A minibinder against single-stranded DNA-binding protein

The site posed a problem of mixed chemistry: its strands displayed aliphatic side chains right beside lysines and arginines, with a short helix and a polar loop nearby. A partner had to cover the greasy patches without stranding the charges among them. The target was a single-stranded DNA-binding protein from Gammaproteobacteria, and the binder was a 67-residue miniprotein.

Target sequence: MYTNHINTVCVSGEVNKVIIRPEYDTIMLILDNKQEMDRNGKIEMVVSSIQVKIPQDLYDKEFKEIIRGDNLMISGCLVTDKVHSGELTVVRVQAQKLIHRAPKPIEGFGGSRFLTR

Starting binder sequence: SNDIDVALVEHKVGDYEVVVFLELNHIELFAFDKNGKQSAKKVTDYDPKDVNVDFLKKLAEKFVATL

The predicted pose of the binder on its target:
């Protein structure tokens, strides 16, 4: 018996690293999600380092030219990978779509960040 | 404690930042230069019994020493 369950997430954050893994035909994206959270009446900044798997063909089609500092919104699904000879299970985002990209501003130009485009 | 409870370690070594991925049957090391570019990669086998955070950081240091 087969069931098609729902597994959909939307995450956003700032690109920390774009890791090229040609042996697996994938890109691993390290995405820093920063949120203010109310913890017992105090507002705290919480940073979560999210690992995002991007198949190479999806990267070439939708994600190419992303660099450290870009702000992305991505939809996909949660997947689990076993590591450490099976002793550890990690959750990663399997990317399906780049919803939005806000590129890193060009430093050194003040308010003229797009003069060289 | 040096017990591993994450699949990824980031470690700055000199002018490089090294990302160490602990995978199912191997370790991948990726070196990023001071400009944030991936400049080197190494794959190595490991014995699961040897793995902890200090071990992974030492691997990163040995990796950078060859660059």

All structures and changes in binding described here were computed predictions, not experimental observations. Each step mutated the incumbent, meaning the best binder so far, and was judged against it.

Step 1. The mutation p.Lys41Phe replaced a lysine on the binder's fourth strand that had formed a salt bridge with target Glu23. The modelled interaction got stronger, and the variant became the incumbent. Phe41 lay against target Pro22, while binder Gln38 gained packing on target Ile20. A ring covering proline was probably worth more here than an ion pair competing with water.

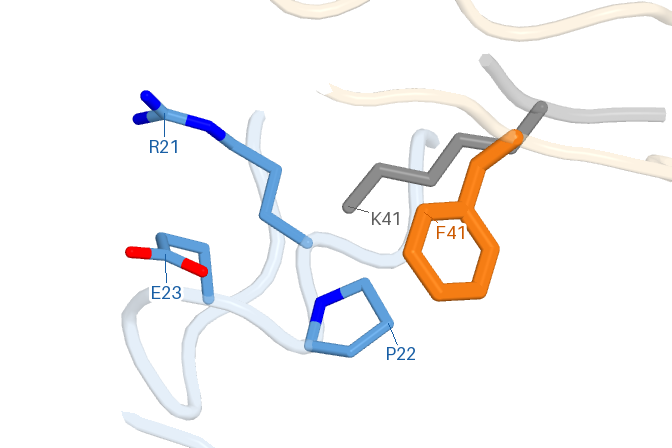
The p.Lys41Phe mutation, with the old side chain in gray, the new one in orange, and target Arg21, Pro22 and Glu23 in blue. Each close-up shows one of several predicted models, with close polar atoms joined by dashes; a bond that most other predictions lack is treated as absent in the text.

Step 2. In p.Val6Ala/p.Glu28Lys, the loop valine had only grazed target Leu88, whereas the third-strand glutamate had paired with target Arg21 and leaned on target Tyr24. The variant underperformed in silico and was dropped. It could not be placed reliably on the target, so its contacts were unknown. Repulsion between the new lysine and the arginine was a plausible cause, although neither mutation was tested alone.

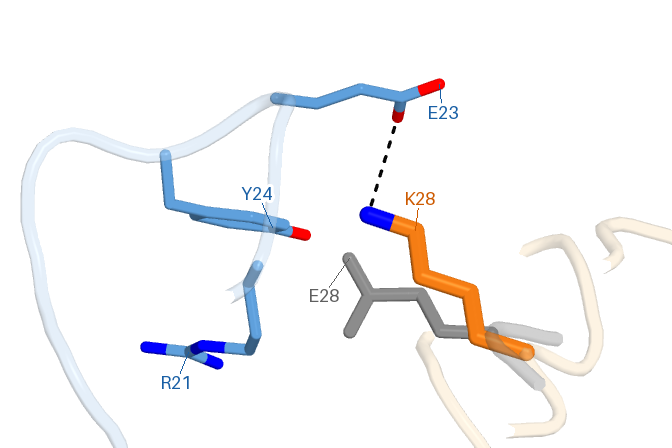
The p.Glu28Lys mutation beside target Arg21, Glu23 and Tyr24.

Step 3. Next came p.Leu22Val/p.Phe30Tyr. Leu22, on the binder's second strand, had rested on target His84, and Phe30, on the third, had covered target Ile19 and Arg21. The pair was predicted to strengthen binding and was carried forward. Both new residues kept that packing, and Val22 added a main-chain hydrogen bond with His84, although binder Glu23 lost its salt bridge to Arg21. The added bond may have helped, but the credit could not be divided.

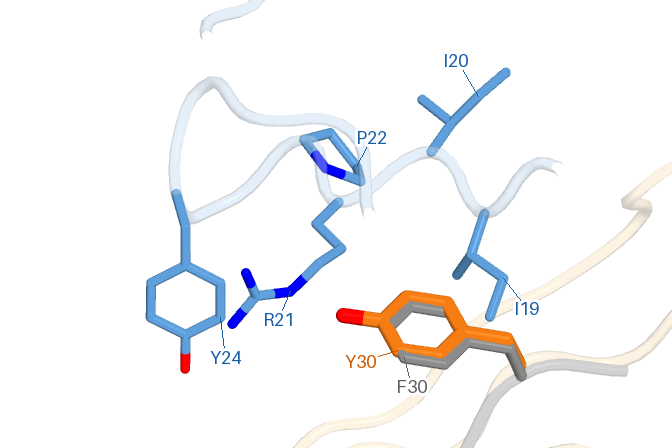
The p.Phe30Tyr mutation among target Ile19, Ile20, Arg21, Pro22 and Tyr24.

Step 4. With p.Val22Ala, the valine that both packed against target His84 and bonded to its backbone was cut to a methyl side chain. The result was inferior by the score, so valine stayed. Alanine preserved the backbone bond but lost the packing, suggesting that this position needed enough bulk to reach the histidine.

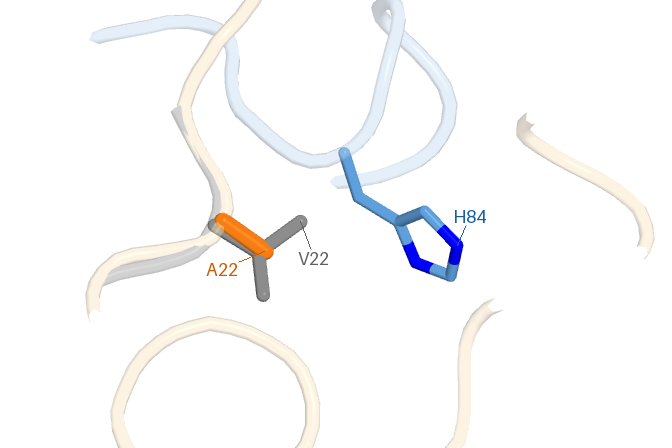
The p.Val22Ala mutation next to target His84.

Step 5. The mutation p.Tyr46Phe removed the hydroxyl from a loop tyrosine that had touched target His84 and hydrogen-bonded to target Ser85. Predicted binding was essentially unchanged, and the incumbent stood. Phenylalanine still met the histidine but made no bonds to the serine, so those bonds apparently contributed little.

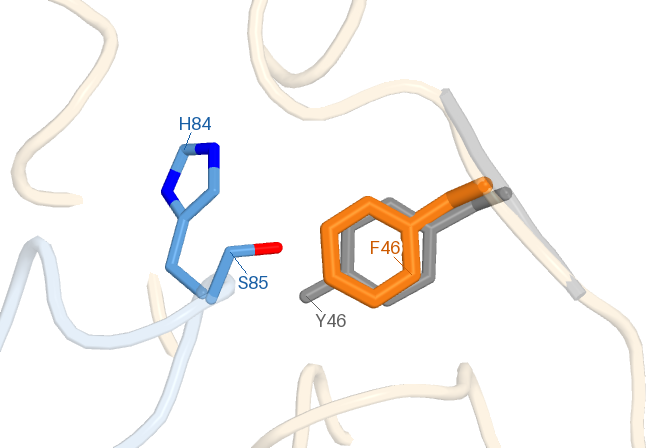
The p.Tyr46Phe mutation with target His84 and Ser85.

Step 6. The charge of a binder loop residue was reversed by p.Glu23Lys. The glutamate had formed a salt bridge with target Arg92 and a main-chain hydrogen bond with target His84. The modelled interaction got much weaker, and the mutation was discarded. No trustworthy bound arrangement emerged, but a positive side chain facing an arginine would be expected to turn attraction into repulsion.

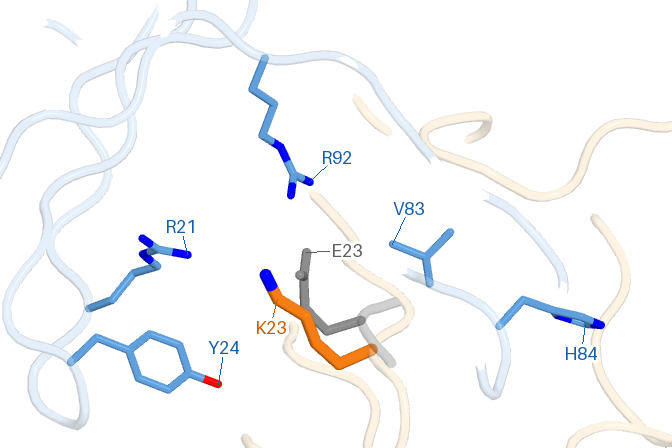
The p.Glu23Lys mutation near target Arg21, Tyr24, Val83, His84 and Arg92.

Step 7. In p.Tyr30Trp, a larger ring replaced the tyrosine lying over target Ile19 and Arg21. This variant underperformed badly in silico and was not kept. Tryptophan retained both neighbours and also reached target Ile20, while binder Phe41 came off target Pro22. The indole may have been too bulky to fit without shifting nearby residues, though the contacts hardly explained so large a loss.

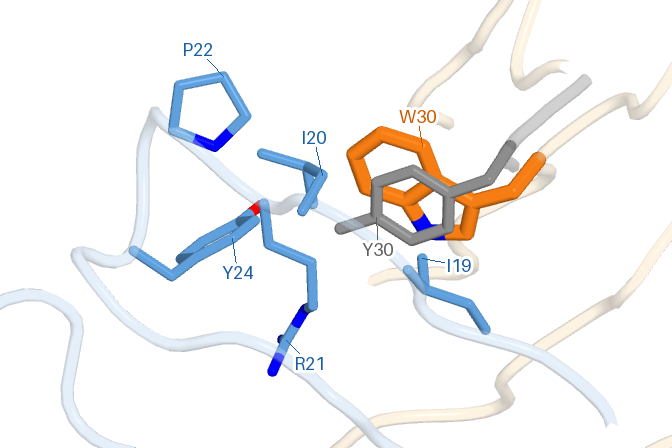
The p.Tyr30Trp mutation over target Ile19, Ile20, Arg21, Pro22 and Tyr24.

Step 8. The mutation p.Ala7Gly took the methyl group from a loop residue in faint contact with target Val83 and Leu88. Glycine was superior by the score and entered the incumbent. It only brushed those residues and target Val90, but the backbone of binder Val6 gained a hydrogen bond to target Gln51. A small adjustment of the loop may have made that bond possible.

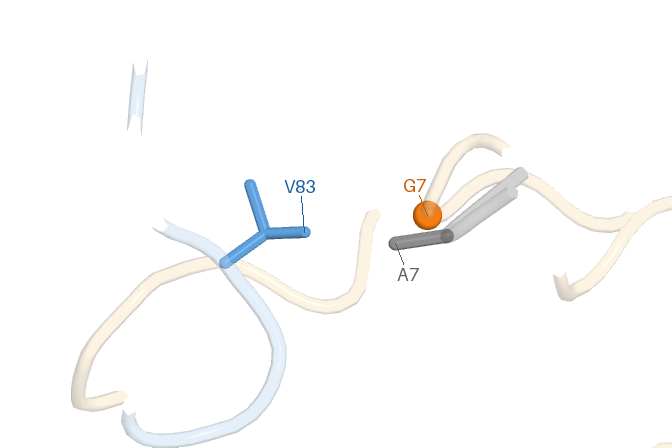
The p.Ala7Gly mutation beside target Val83.

Step 9. Binder Leu24, shortened by p.Leu24Val, had sat in a loop against target Lys82 and Ser85, sharing a main-chain hydrogen bond with the serine. The change was predicted to weaken binding, and leucine was retained. Valine made the same contacts, which left the loss unexplained; perhaps its shorter side chain filled the space less well.

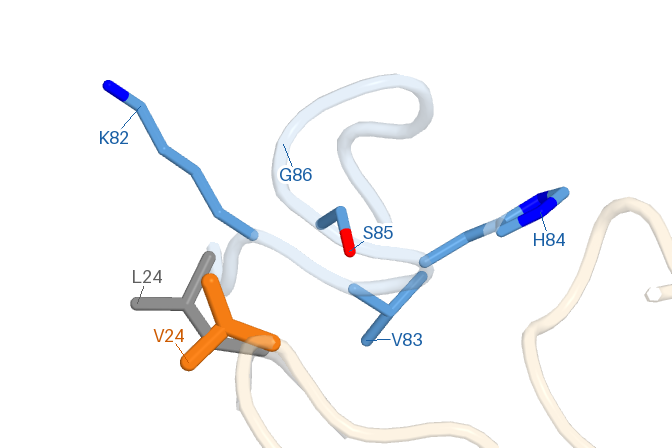
The p.Leu24Val mutation along target Lys82 to Gly86.

Step 10. The pair p.Glu23Asp/p.Tyr30Phe altered the acid that had engaged target Arg92 and the His84 backbone, along with the ring on target Ile19 and Arg21. In silico it performed about as well as the incumbent, which remained in place. Asp23 kept the backbone bond, paired with Arg21 instead of Arg92, and both packed on and hydrogen-bonded to target Tyr24. Phe30 packed as tyrosine had. One arginine partner seemed able to stand in for the other, unless the mutations had offsetting effects.

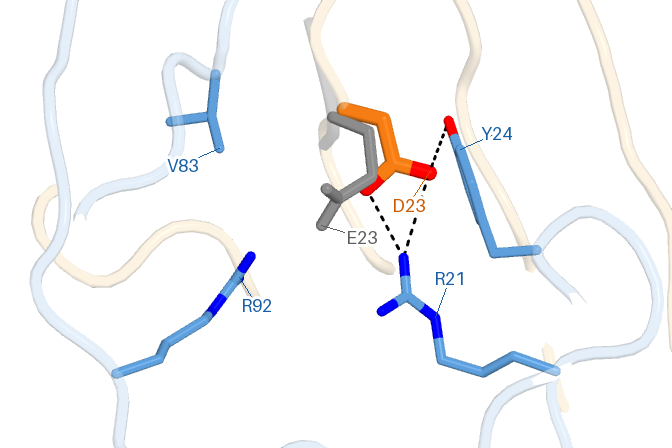
The p.Glu23Asp mutation with target Arg21, Tyr24, Val83 and Arg92.

Step 11. In p.Gly7Met/p.Gln38Asp, the glycine had skimmed target Val83, Leu88 and Val90, and the fourth-strand glutamine had packed on target Ile20 and bonded to its backbone. The combination was far inferior by the score and was set aside. Met7 settled against target Val83, His84 and Leu88, but Asp38 held no lasting contact. Hydrogen bonds from binder Val6 to target Gln51 and binder Val22 to target His84 also disappeared. Losing the glutamine's reach, crowding by methionine, or both could have been responsible.

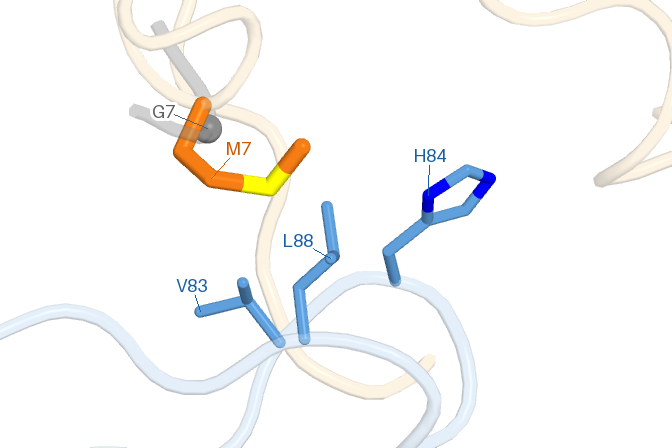
The p.Gly7Met mutation among target Val83, His84 and Leu88.

Step 12. The mutations p.Val6Ser/p.Glu28Asp changed the valine whose backbone bonded to target Gln51 and the glutamate that met target Arg21 and Tyr24. Together they outperformed the incumbent in silico and were adopted. Ser6 preserved the backbone bond. Asp28 kept the Arg21 salt bridge and hydrogen-bonded to Tyr24, despite lying near the like charge of target Glu23. Binder Glu23 and Tyr30 also gained polar contacts with Arg21, so a better network around that arginine was a likely reason, though the serine might have contributed.

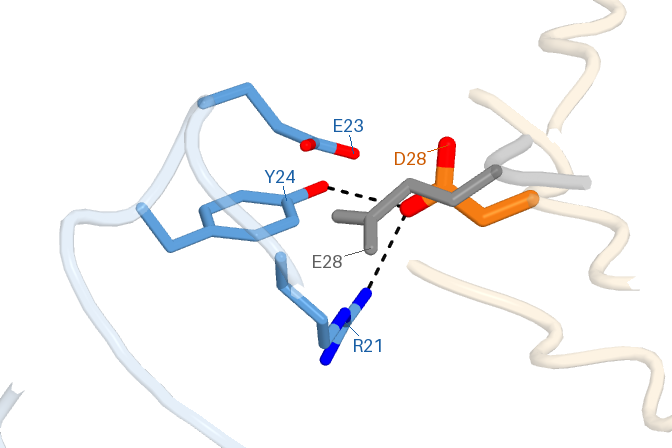
The p.Glu28Asp mutation beside target Arg21, Glu23 and Tyr24.

Step 13. Both positions in p.Asp28Val/p.Tyr30Phe lay on the third strand. The aspartate had engaged target Arg21 and Tyr24, and the tyrosine, besides packing, had hydrogen-bonded to target Arg21 and Glu23. Binding was predicted to weaken sharply, and neither mutation was kept. Val28 found no stable partner, while Phe30 retained only the packing on target Ile19 and Arg21. Since phenylalanine had been tolerated in step 10, loss of the acid was the likelier cause, although the hydroxyl had acquired partners since then.

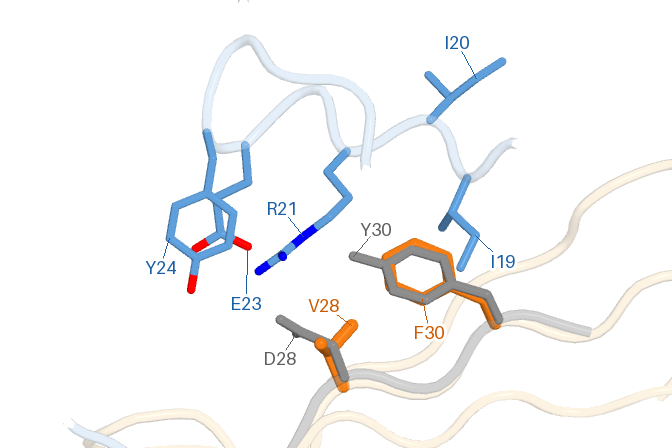
The p.Asp28Val/p.Tyr30Phe mutations with target Ile19, Ile20, Arg21, Glu23 and Tyr24.

Step 14. With p.Leu24Ile/p.Phe32Arg, the leucine against target Lys82 and Ser85 changed alongside a third-strand ring on target Lys17 and Ile19. The modelled interaction held roughly level, and the incumbent was unchanged. Ile24 kept its backbone bond and packed on target Ser85 and Gly86. Arg32 gave up the ring's packing for a hydrogen bond to the backbone of target Val18. Gains and losses may simply have cancelled.

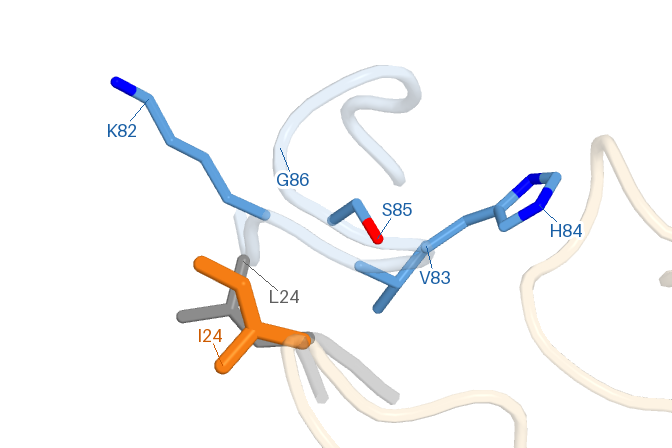
The p.Leu24Ile mutation along target Lys82 to Gly86.

Step 15. The mutation p.Glu17Asn neutralized a second-strand glutamate that had lain along target Lys17 and formed salt bridges with it and target Arg68. It underperformed in silico, so glutamate stayed. Asparagine scarcely reached the lysine and made neither bridge. Both charge and length probably mattered beside these basic residues.

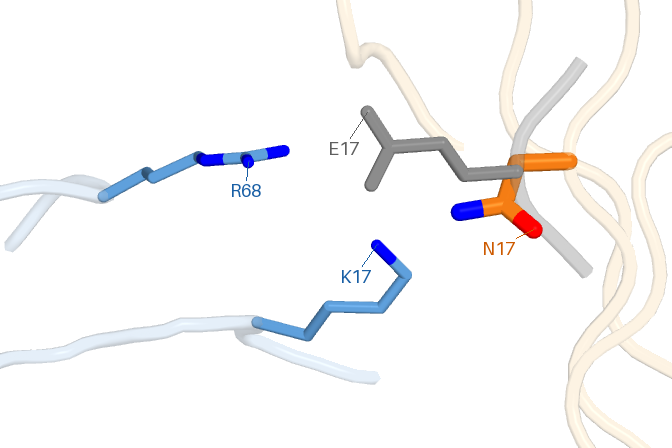
The p.Glu17Asn mutation near target Lys17 and Arg68.

Step 16. In p.Gly7Asn/p.Val22Leu, the glycine had been lightly touching target Leu88 and Val90, and the valine had been resting on target His84. The modelled interaction got stronger, making this the incumbent. Asn7 packed on target Val83 and Val90 and hydrogen-bonded to target Gln51, which lost its bond to binder Ser6. Leu22, the starting residue, still met His84. Asparagine's blend of packing and polar contact offered an explanation, but leucine's extra bulk could also have helped.

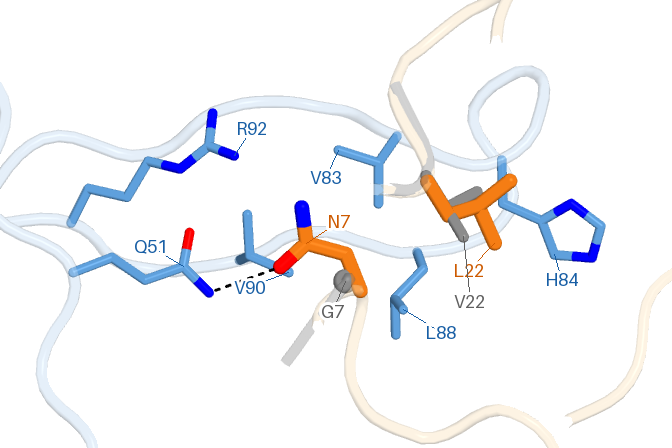
The p.Gly7Asn/p.Val22Leu mutations with target Gln51, Val83, His84, Leu88, Val90 and Arg92.

Step 17. The pair p.Leu22Glu/p.Phe32Leu replaced the leucine on target His84 and the ring spanning target Lys17 and Ile19. It was inferior by the score and went no further. Glu22 packed against the histidine and hydrogen-bonded to it, whereas Leu32 reached only Lys17. Poorer coverage of Ile19, or the cost of partly burying a carboxylate, might have outweighed the new bond.

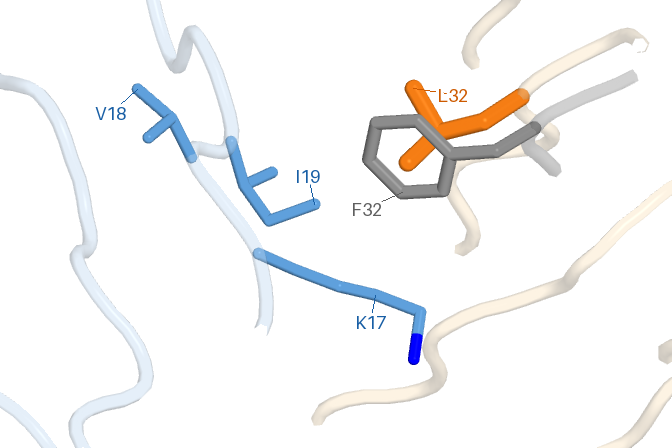
The p.Phe32Leu mutation over target Lys17, Val18 and Ile19.

Step 18. The mutation p.Phe21Met put a flexible chain in place of a second-strand ring that had touched target Ile19, Met28, Ile30 and Gln51. Predicted binding barely moved, and phenylalanine was retained. Methionine packed only on target Met28, so the contacts did not explain the tolerance. Hydrophobic character may have mattered more here than the ring itself.

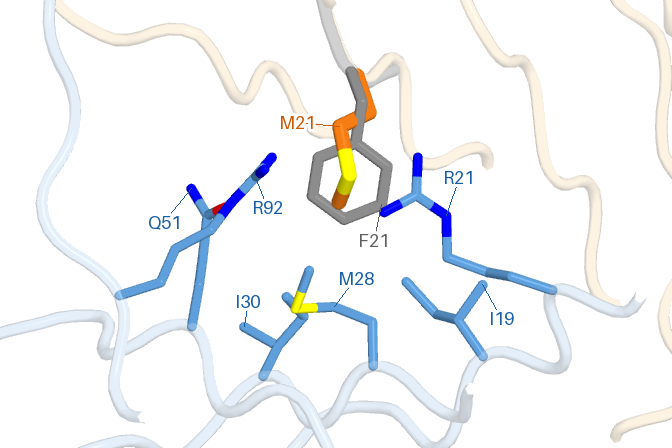
The p.Phe21Met mutation among target Ile19, Arg21, Met28, Ile30, Gln51 and Arg92.

The best design of the series was the incumbent from step 16, which differed from the start by p.Val6Ser/p.Ala7Asn/p.Glu28Asp/p.Phe30Tyr/p.Lys41Phe. It was far superior to the starting binder by the score, and its interface was predicted with confidence.

Final binder sequence: SNDIDSNLVEHKVGDYEVVVFLELNHIDLYAFDKNGKQSAFKVTDYDPKDVNVDFLKKLAEKFVATL

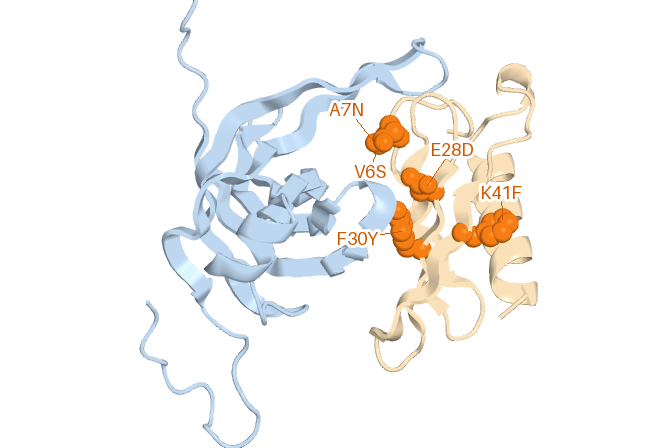
The whole final complex, with the target in pale blue, the binder in pale orange, and side chains that differ from the start as orange spheres.

Taken together, the predictions favored a hydrophobic strand face bordered by acids. Binder Val19, Phe21, Tyr30 and Phe32 covered target Ile19 and its neighbours, and binder Gln38 reached the backbone of target Ile20. Around them, binder Glu17 paired with target Lys17 and Arg68, binder Glu23 with target Arg21 and Arg92, and binder Asp28 with target Arg21. Either acid was acceptable at binder positions 23 and 28, but every variant that lost the charge at 17, 23 or 28 had weaker predicted binding.

Elsewhere on the binder, the predictions favored side chains of matched size: tyrosine or phenylalanine at 30, leucine or valine at 22 against target His84, and leucine or possibly isoleucine at 24. Glycine beat alanine at 7, and asparagine did better still in company with Leu22. Phenylalanine was preferred to lysine at 41, although its contact with target Pro22 did not persist, while methionine at 21 and phenylalanine at 46 made little difference. The changes to avoid were removing or reversing those acidic charges, enlarging position 30 to tryptophan, and shrinking 22 to alanine or 24 to valine. Binder Met7 with Asp38, and Glu22 with Leu32, were also disfavored, but were tested only as pairs.